The binding site on this target, a carrier domain-containing protein from Actinomycetes, poses a problem of mixed chemistry. Its helices expose a tryptophan and several aliphatic side chains close to histidines, serines and glutamates, so a binder has to cover a greasy surface while accommodating polar groups that are costly to strip of water.

Target sequence: MITESDVARLLRESGLPLAEWDSSTELVLDSLTSVWLLHHLEEQYGIVVGPEDEDEVAASDSIGSLHLVLRRVQAGALEGARHVP

Starting design, a 93-residue minibinder: SPGLSEEERERREAREIAKQAAAQTIENLPHMNNPARIRRPIRLLSRVVNLEFLIEEMEEHLRRGEFSEDQRRAIEEFLRLLREYHEEERRRQ

Predicted structure:
């Protein structure tokens, strides 16, 4: 499962200047950073943020809130995989 | 005098965003090796970047930059998909 540390690393890879952080660290994600964050999530973690969740990810305002959204998206994908008749 | 009209200012700002997007795209190309996954960044970029400007800026990087053969191929493939998406988007409008 994706961790807050993973989220912080992905944000840095996406171009966000992120220094020392914790769960409450404020995020202001610009549109280009969000594009590459979504790309890295899919490429590195297989987390596909669908159109229904893209705006919630982009609007996340802290490391903790972004992590929670991504955990929810990741859990939803796992739930779909376990739902095999 | 006051300088640029509002339209001219907006156009310059759109070009600067496209320059940033082109540079970021090139930086992220090593992670863009699945065609199905490449269309998603393109779609998202289309919401925030003028695609004509992005295409022009990517073409300028190819002319100006020194890339390995693999990097050049990746940039060219991205451009091919970007142009394809842009043309399809224009048709739907």
């Amino acid at each position: 499962m994706i961790t807050e540390s993973d989220v912080a690393r992905l944000l840095r890879e996406s171009g966000l200047p992120l220094a020392e952080w914790d769960s409450s660290t404020e995020l202001v994600l610009d549109s280009l950073t969000s594009v590459w964050l979504l790309h890295h999530l899919e490429e590195q973690y297989g987390i596909v943020v669908g159109p229904e969740d893209e705006d919630e990810v982009a609007a996340s305002d802290s490391i903790g809130s972004l992590h929670l959204v991504l955990r929810r998206v990741q859990a939803g994908a796992l739930e779909g995989a376990r739902h095999v008749p | 005098s006051p300088g640029l009209s509002e339209e001219e200012r907006e156009r310059r700002e759109a070009r600067e965003i496209a320059k940033q997007a082109a540079a970021q795209t090139i930086e992220n190309l090593p992670h863009m090796n699945n065609p199905a996954r490449i269309r998603r960044p393109i779609r998202l970029l289309s919401r925030v970047v003028n695609l004509e400007f992005l295409i022009e800026e990517m073409e300028e990087h190819l002319r100006r930059g020194e890339f390995s053969e693999d990097q050049r191929r990746a940039i060219e493939e991205f451009l091919r998909l970007l142009r394809e998406y842009h043309e399809e988007e224009r048709r739907r409008q």

All structures here were computer models, and the effects on binding were predicted from them rather than measured.

## Variant 1: I17L

Ile17, in the binder's first helix, only grazed target Leu32. With I17L, predicted affinity was essentially unchanged. The leucine rested more fully against Leu32, but this apparently added little, and the starting design was kept.

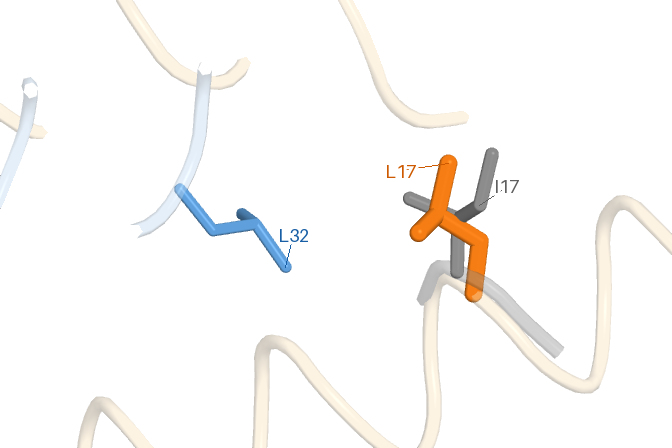
I17L beside target Leu32, with the old side chain in gray, the new one in orange and the target's residues in blue. The close-ups each come from a single predicted structure, whose polar contacts are dashed; the text goes by what most predictions agree on, which may be fewer bonds.

## Variant 2: P41L

P41L replaced a proline in the binder's second helix that lay against target Trp36 and His39. Predicted affinity increased greatly, making this the best design so far. Leu41 touched the same residues, so the gain may have come from the backbone: proline lacks the amide hydrogen used in helical hydrogen bonding.

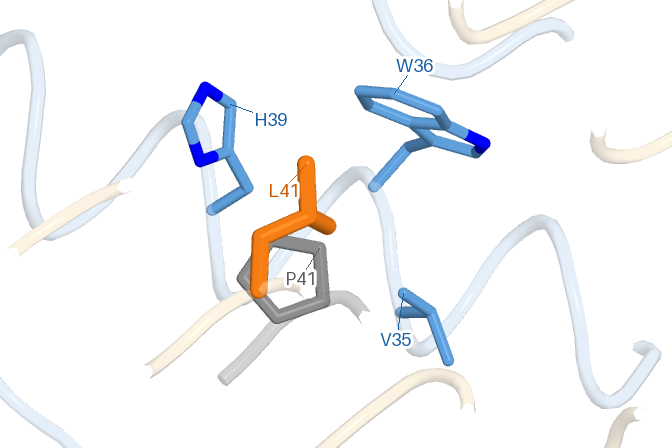
P41L with target Val35, Trp36 and His39.

## Variant 3: Q24I

In the Leu41 design, binder Gln24 leaned on target Trp36 and hydrogen-bonded to it. Q24I was predicted to destabilize the complex severely. Isoleucine touched target Leu32 and Trp36 but could not form the hydrogen bond, a loss that probably outweighed the extra nonpolar contact.

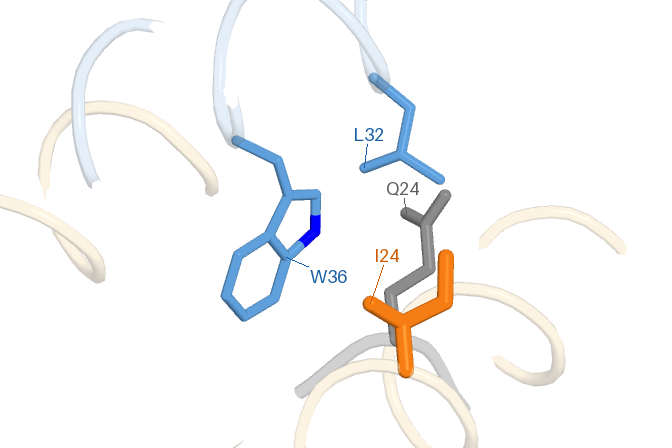
Q24I near target Leu32 and Trp36.

## Variant 4: R40L

Binder Arg40, in the second helix, formed a salt bridge with target Glu42. Predicted affinity decreased sharply with R40L. Leucine still met Glu42, but binder Arg37 also lost its bridge to that residue, likely leaving the carboxylate partly covered without a compensating charge.

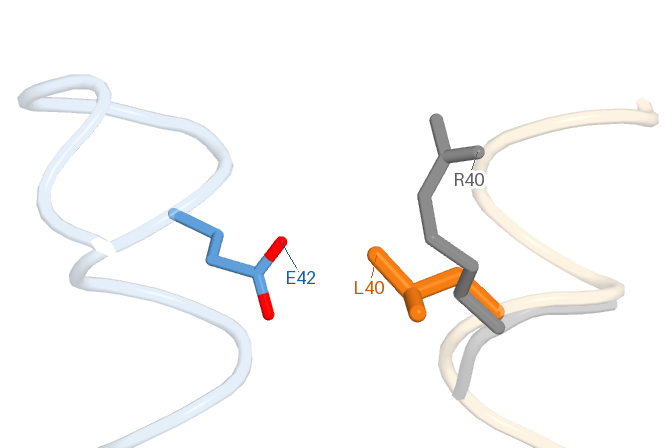
R40L at target Glu42, with the old binder overlaid on the new pose.

## Variant 5: N28Q

N28Q lengthened a first-helix amide side chain that touched target Trp36. The change was expected neither to help nor to hurt. Gln28 kept the same contact, as suited its similar chemistry, and was not retained.

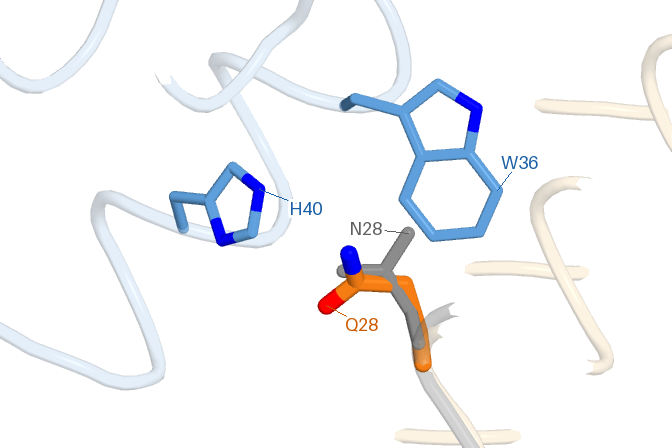
N28Q with target Trp36 and His40.

## Variant 6: L41V

L41V shortened the binder side chain lying against target Trp36 and His39. Predicted affinity held steady, and Leu41 stayed. Valine reached both residues, suggesting that the full length of leucine was unnecessary.

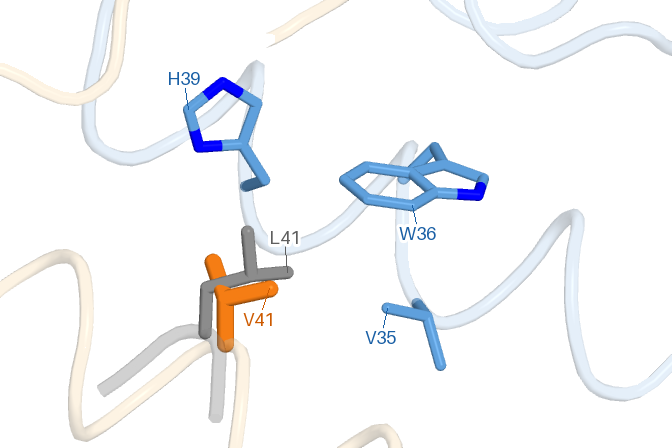
L41V beside target Val35, Trp36 and His39.

## Variant 7: R40V

R40V exchanged the arginine paired with target Glu42 for a small branched residue. It was expected to hurt binding badly. Valine hardly reached Glu42, and the missing polar interaction was again the likely cost.

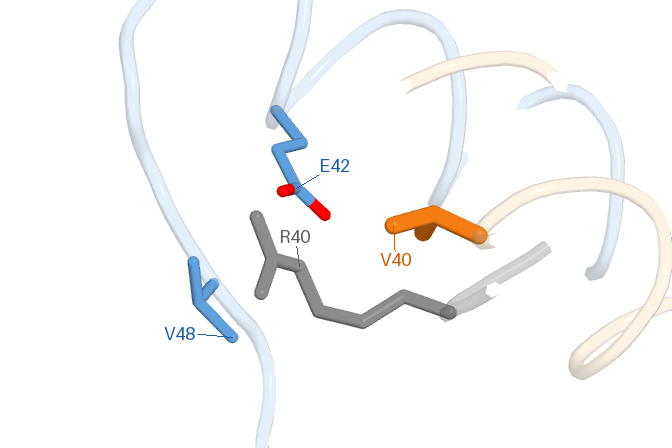
R40V with the target's Glu42 and Val48.

## Variant 8: Q24K

Q24K put a lysine where binder Gln24 hydrogen-bonded to target Trp36. The complex was predicted to be about as stable as before, so Gln24 remained. Lysine touched target Ser14 and Trp36 and donated a hydrogen bond to the Glu13 backbone. Finding a substitute polar partner may have set it apart from isoleucine.

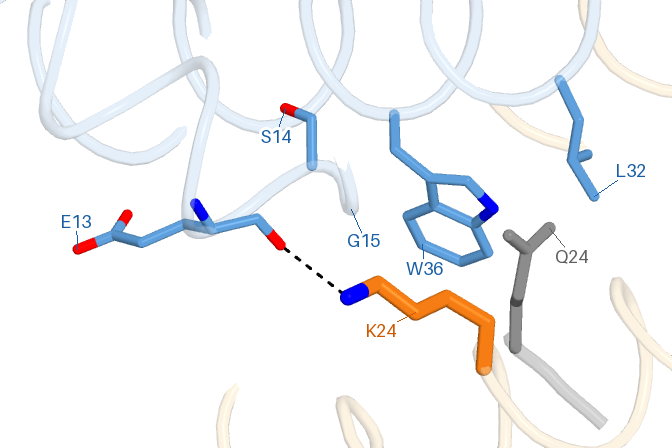
Q24K among target Glu13, Ser14, Gly15, Leu32 and Trp36.

## Variant 9: R37L

Binder Arg37, in the second helix, also formed a salt bridge with target Glu42. R37L was predicted to stabilize the complex and joined P41L in the best design so far. Leu37 lay along target Glu42 and Glu43, while binder His31 gained a hydrogen bond to Glu43. With Arg40 still supplying a charge, covering the glutamates' methylene groups may have been worth more than another salt bridge.

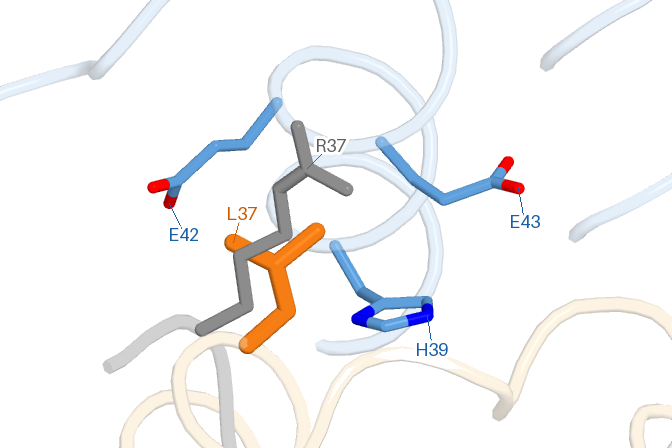
R37L near target His39, Glu42 and Glu43.

## Variant 10: A21W

A21W enlarged a first-helix alanine that faced target Leu32. A large decrease in predicted affinity followed. Tryptophan reached target Ser31, Leu32 and Val35, but binder Gln20 lost Leu32 and binder His31 lost its bond to Glu43. The ring probably needed more room than this close approach allowed.

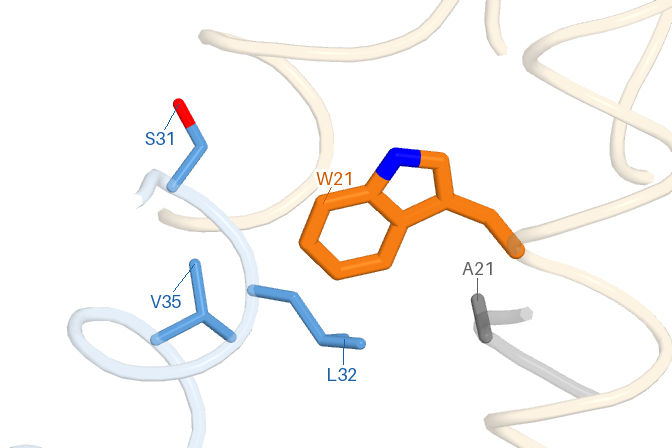
A21W with target Ser31, Leu32 and Val35.

## Variant 11: N28W

Binder Asn28 now touched target Trp36 and hydrogen-bonded to target His40. N28W increased predicted affinity and was carried forward with Leu37 and Leu41. Trp28 spread across target Glu13, Trp36 and His40 and bonded to the Glu13 backbone. The indole likely suited this mixed patch by offering both a broad face and a hydrogen-bond donor.

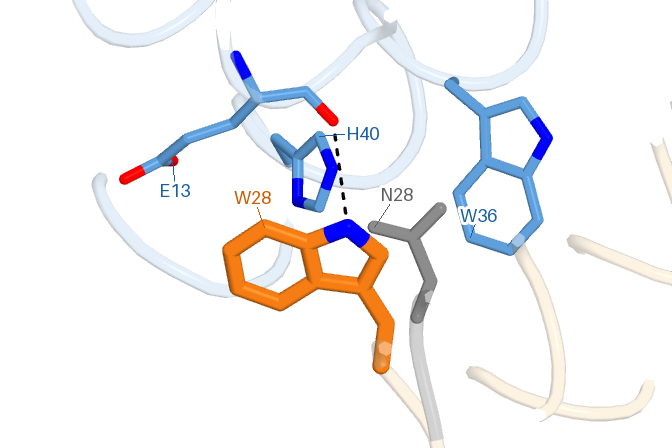
N28W beside target Glu13, Trp36 and His40.

## Variant 12: V48Y

At the end of the second helix, binder Val48 sat against target Ser31, Leu32 and Val35. V48Y was expected to hurt. Tyrosine kept Ser31 and Val35 but lost Leu32, and binder Gln24 lost a hydrogen bond to the target Ser14 backbone. Despite new contacts elsewhere, the ring seemed to seat the binder less well.

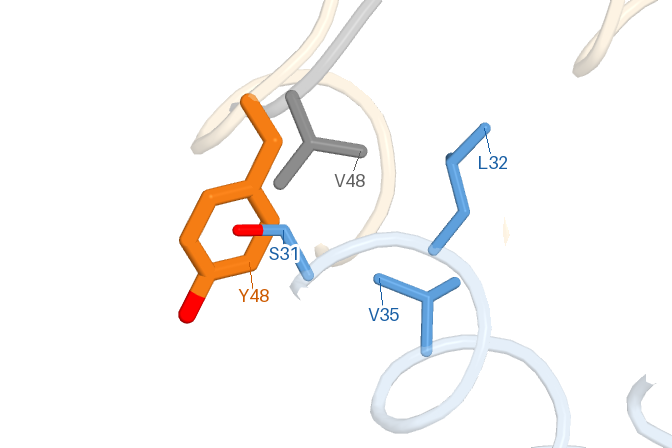
V48Y near target Ser31, Leu32 and Val35.

## Variant 13: R40F

R40F placed an aromatic ring where binder Arg40 bridged to target Glu42. It was predicted to destabilize the complex strongly. Phenylalanine stayed in contact with the glutamate, which suggested that bulk could not stand in for a polar partner.

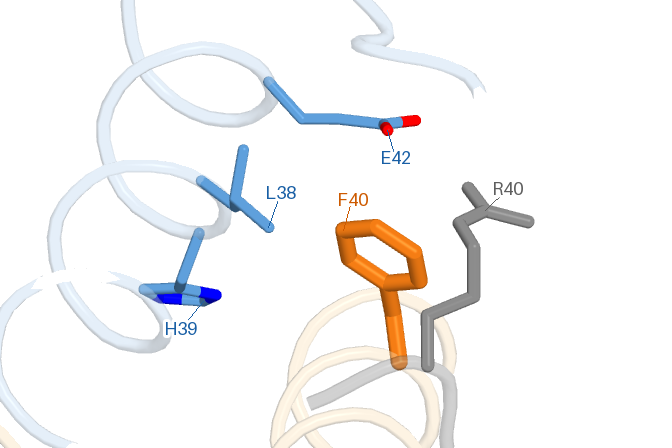
R40F with target Leu38, His39 and Glu42.

## Variant 14: V49F

Binder Val49, in the loop after the second helix, made only glancing contact with target Leu32. V49F decreased predicted affinity steeply. Phenylalanine settled onto Leu32, but binder Gln20 lost that residue, and binder Gln24 lost its Ser14 bond and its packing against Trp36. The ring may have pushed the first helix out of position.

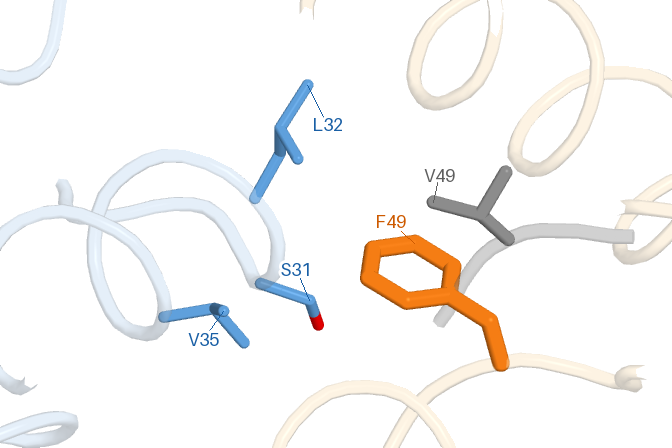
V49F beside target Ser31, Leu32 and Val35.

## Variant 15: I17L

I17L recurred on the Trp28 design, where binder Ile17 still only brushed target Leu32. Predicted affinity stayed level. Leucine again made closer contact with Leu32, apparently too peripheral to matter, and was not kept.

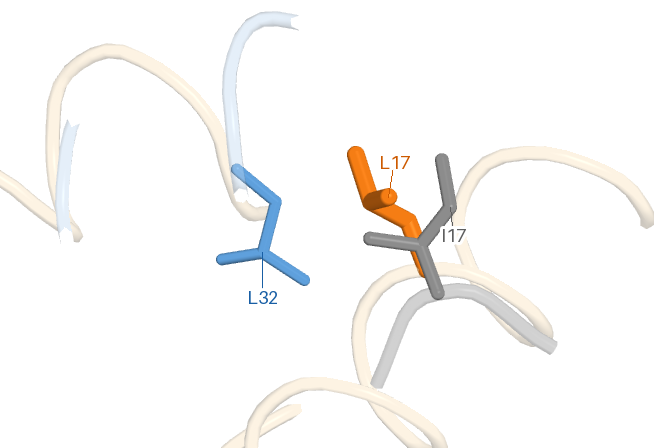
I17L next to target Leu32.

## Variant 16: W28Q

W28Q replaced the binder indole spanning target Glu13, Trp36 and His40. Predicted affinity decreased. Glutamine preserved the Glu13 backbone bond and the Trp36 contact but no longer lay against Glu13 or His40, implying that tryptophan's advantage came from its wider coverage.

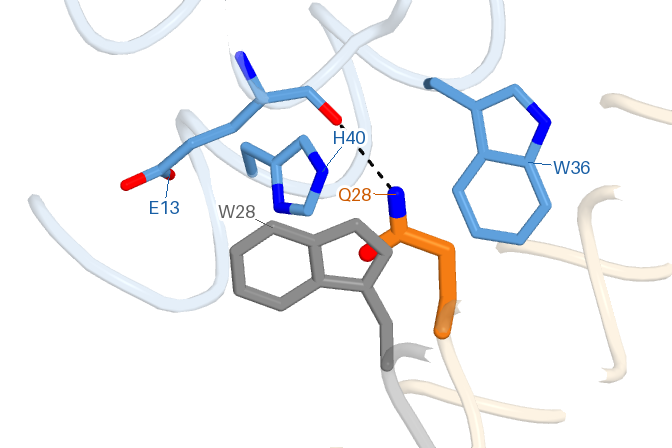
W28Q with target Glu13, Trp36 and His40.

## Variant 17: L45A

L45A trimmed a second-helix leucine resting on target Val35. The change was expected to hurt greatly. The binder could not be placed reliably, so no contacts were available to explain the result, although a cavity in the hydrophobic interface was plausible.

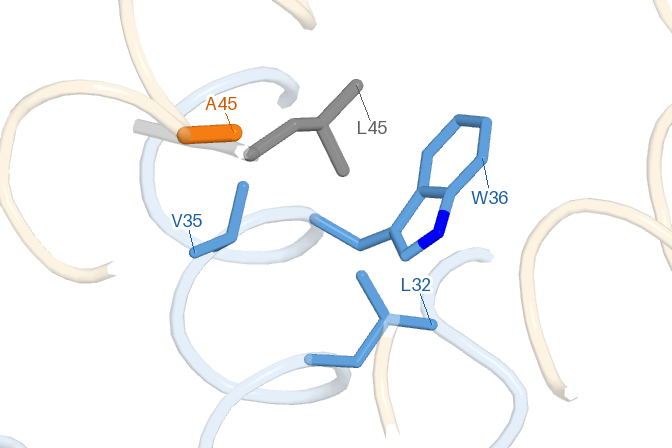
L45A near target Leu32, Val35 and Trp36.

## Variant 18: L41F

L41F enlarged the binder residue touching target Trp36 and His39. Predicted stability was about the same, and leucine was retained. Phenylalanine additionally reached target Val35. The similar showing of valine, leucine and phenylalanine suggested that replacing proline mattered more than side-chain size.

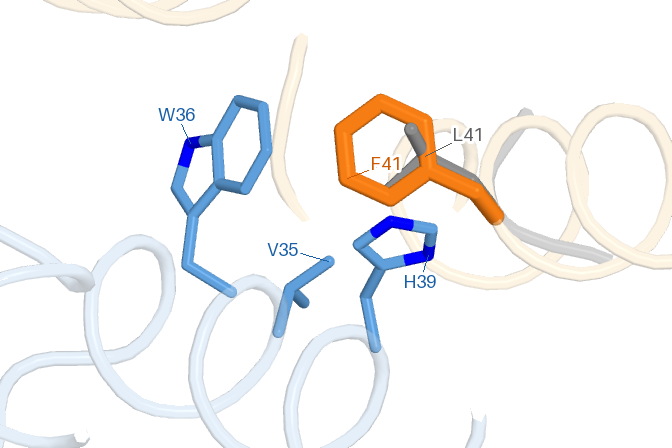
L41F with target Val35, Trp36 and His39.

## Variant 19: R40H

R40H substituted an imidazole for the arginine bridging to target Glu42. Predicted affinity was little changed, and Arg40 stayed. The histidine hydrogen-bonded to Glu42, which the leucine, valine and phenylalanine side chains could not do, so a polar partner seemed sufficient even without a salt bridge.

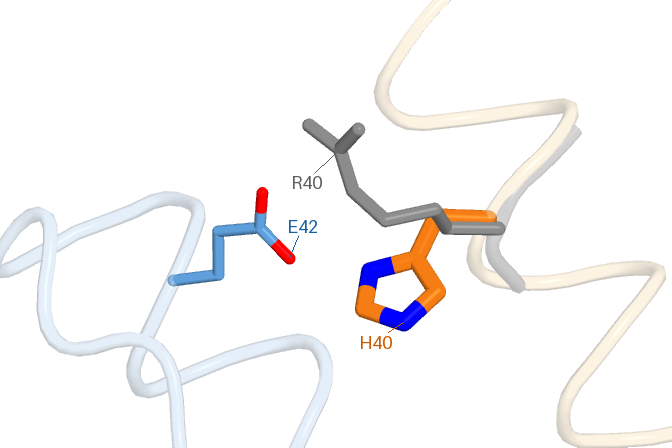
R40H beside target Glu42.

## The resulting design

The best design overall was variant 11, combining P41L, R37L and N28W. Its predicted affinity was far above that of the start, and its interface was modelled with confidence.

Final sequence: SPGLSEEERERREAREIAKQAAAQTIEWLPHMNNPALIRRLIRLLSRVVNLEFLIEEMEEHLRRGEFSEDQRRAIEEFLRLLREYHEEERRRQ

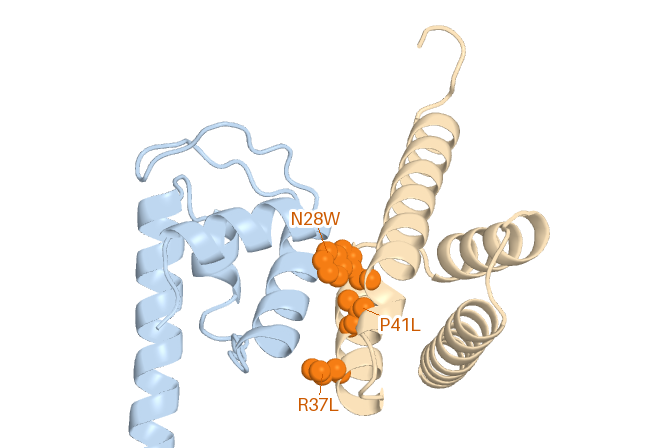
The final complex, with the target in pale blue, the binder in pale orange and the side chains that differ from the start as orange spheres.

## What the predictions favored

The predictions favored a nonpolar second helix face, with binder Leu41, Leu44, Leu45 and Val48 covering the target from Leu32 to His39. Position 41 accepted hydrophobic residues of varied size in place of proline, whereas Leu45 did not tolerate shortening to alanine. Tryptophan was preferred at binder position 28, against target Trp36 and His40, and leucine at 37, along Glu42 and Glu43.

Hydrogen-bond donors were favored at binder position 24 (glutamine or lysine, near target Trp36 and the Glu13–Ser14 backbone) and position 40 (arginine or histidine, facing target Glu42). Binder Arg47 also paired with target Glu54, though it was never varied. The models argued against nonpolar residues at 24 and 40, and against aromatic rings at 21, 48 and 49, where small side chains appeared to fit best around target Leu32.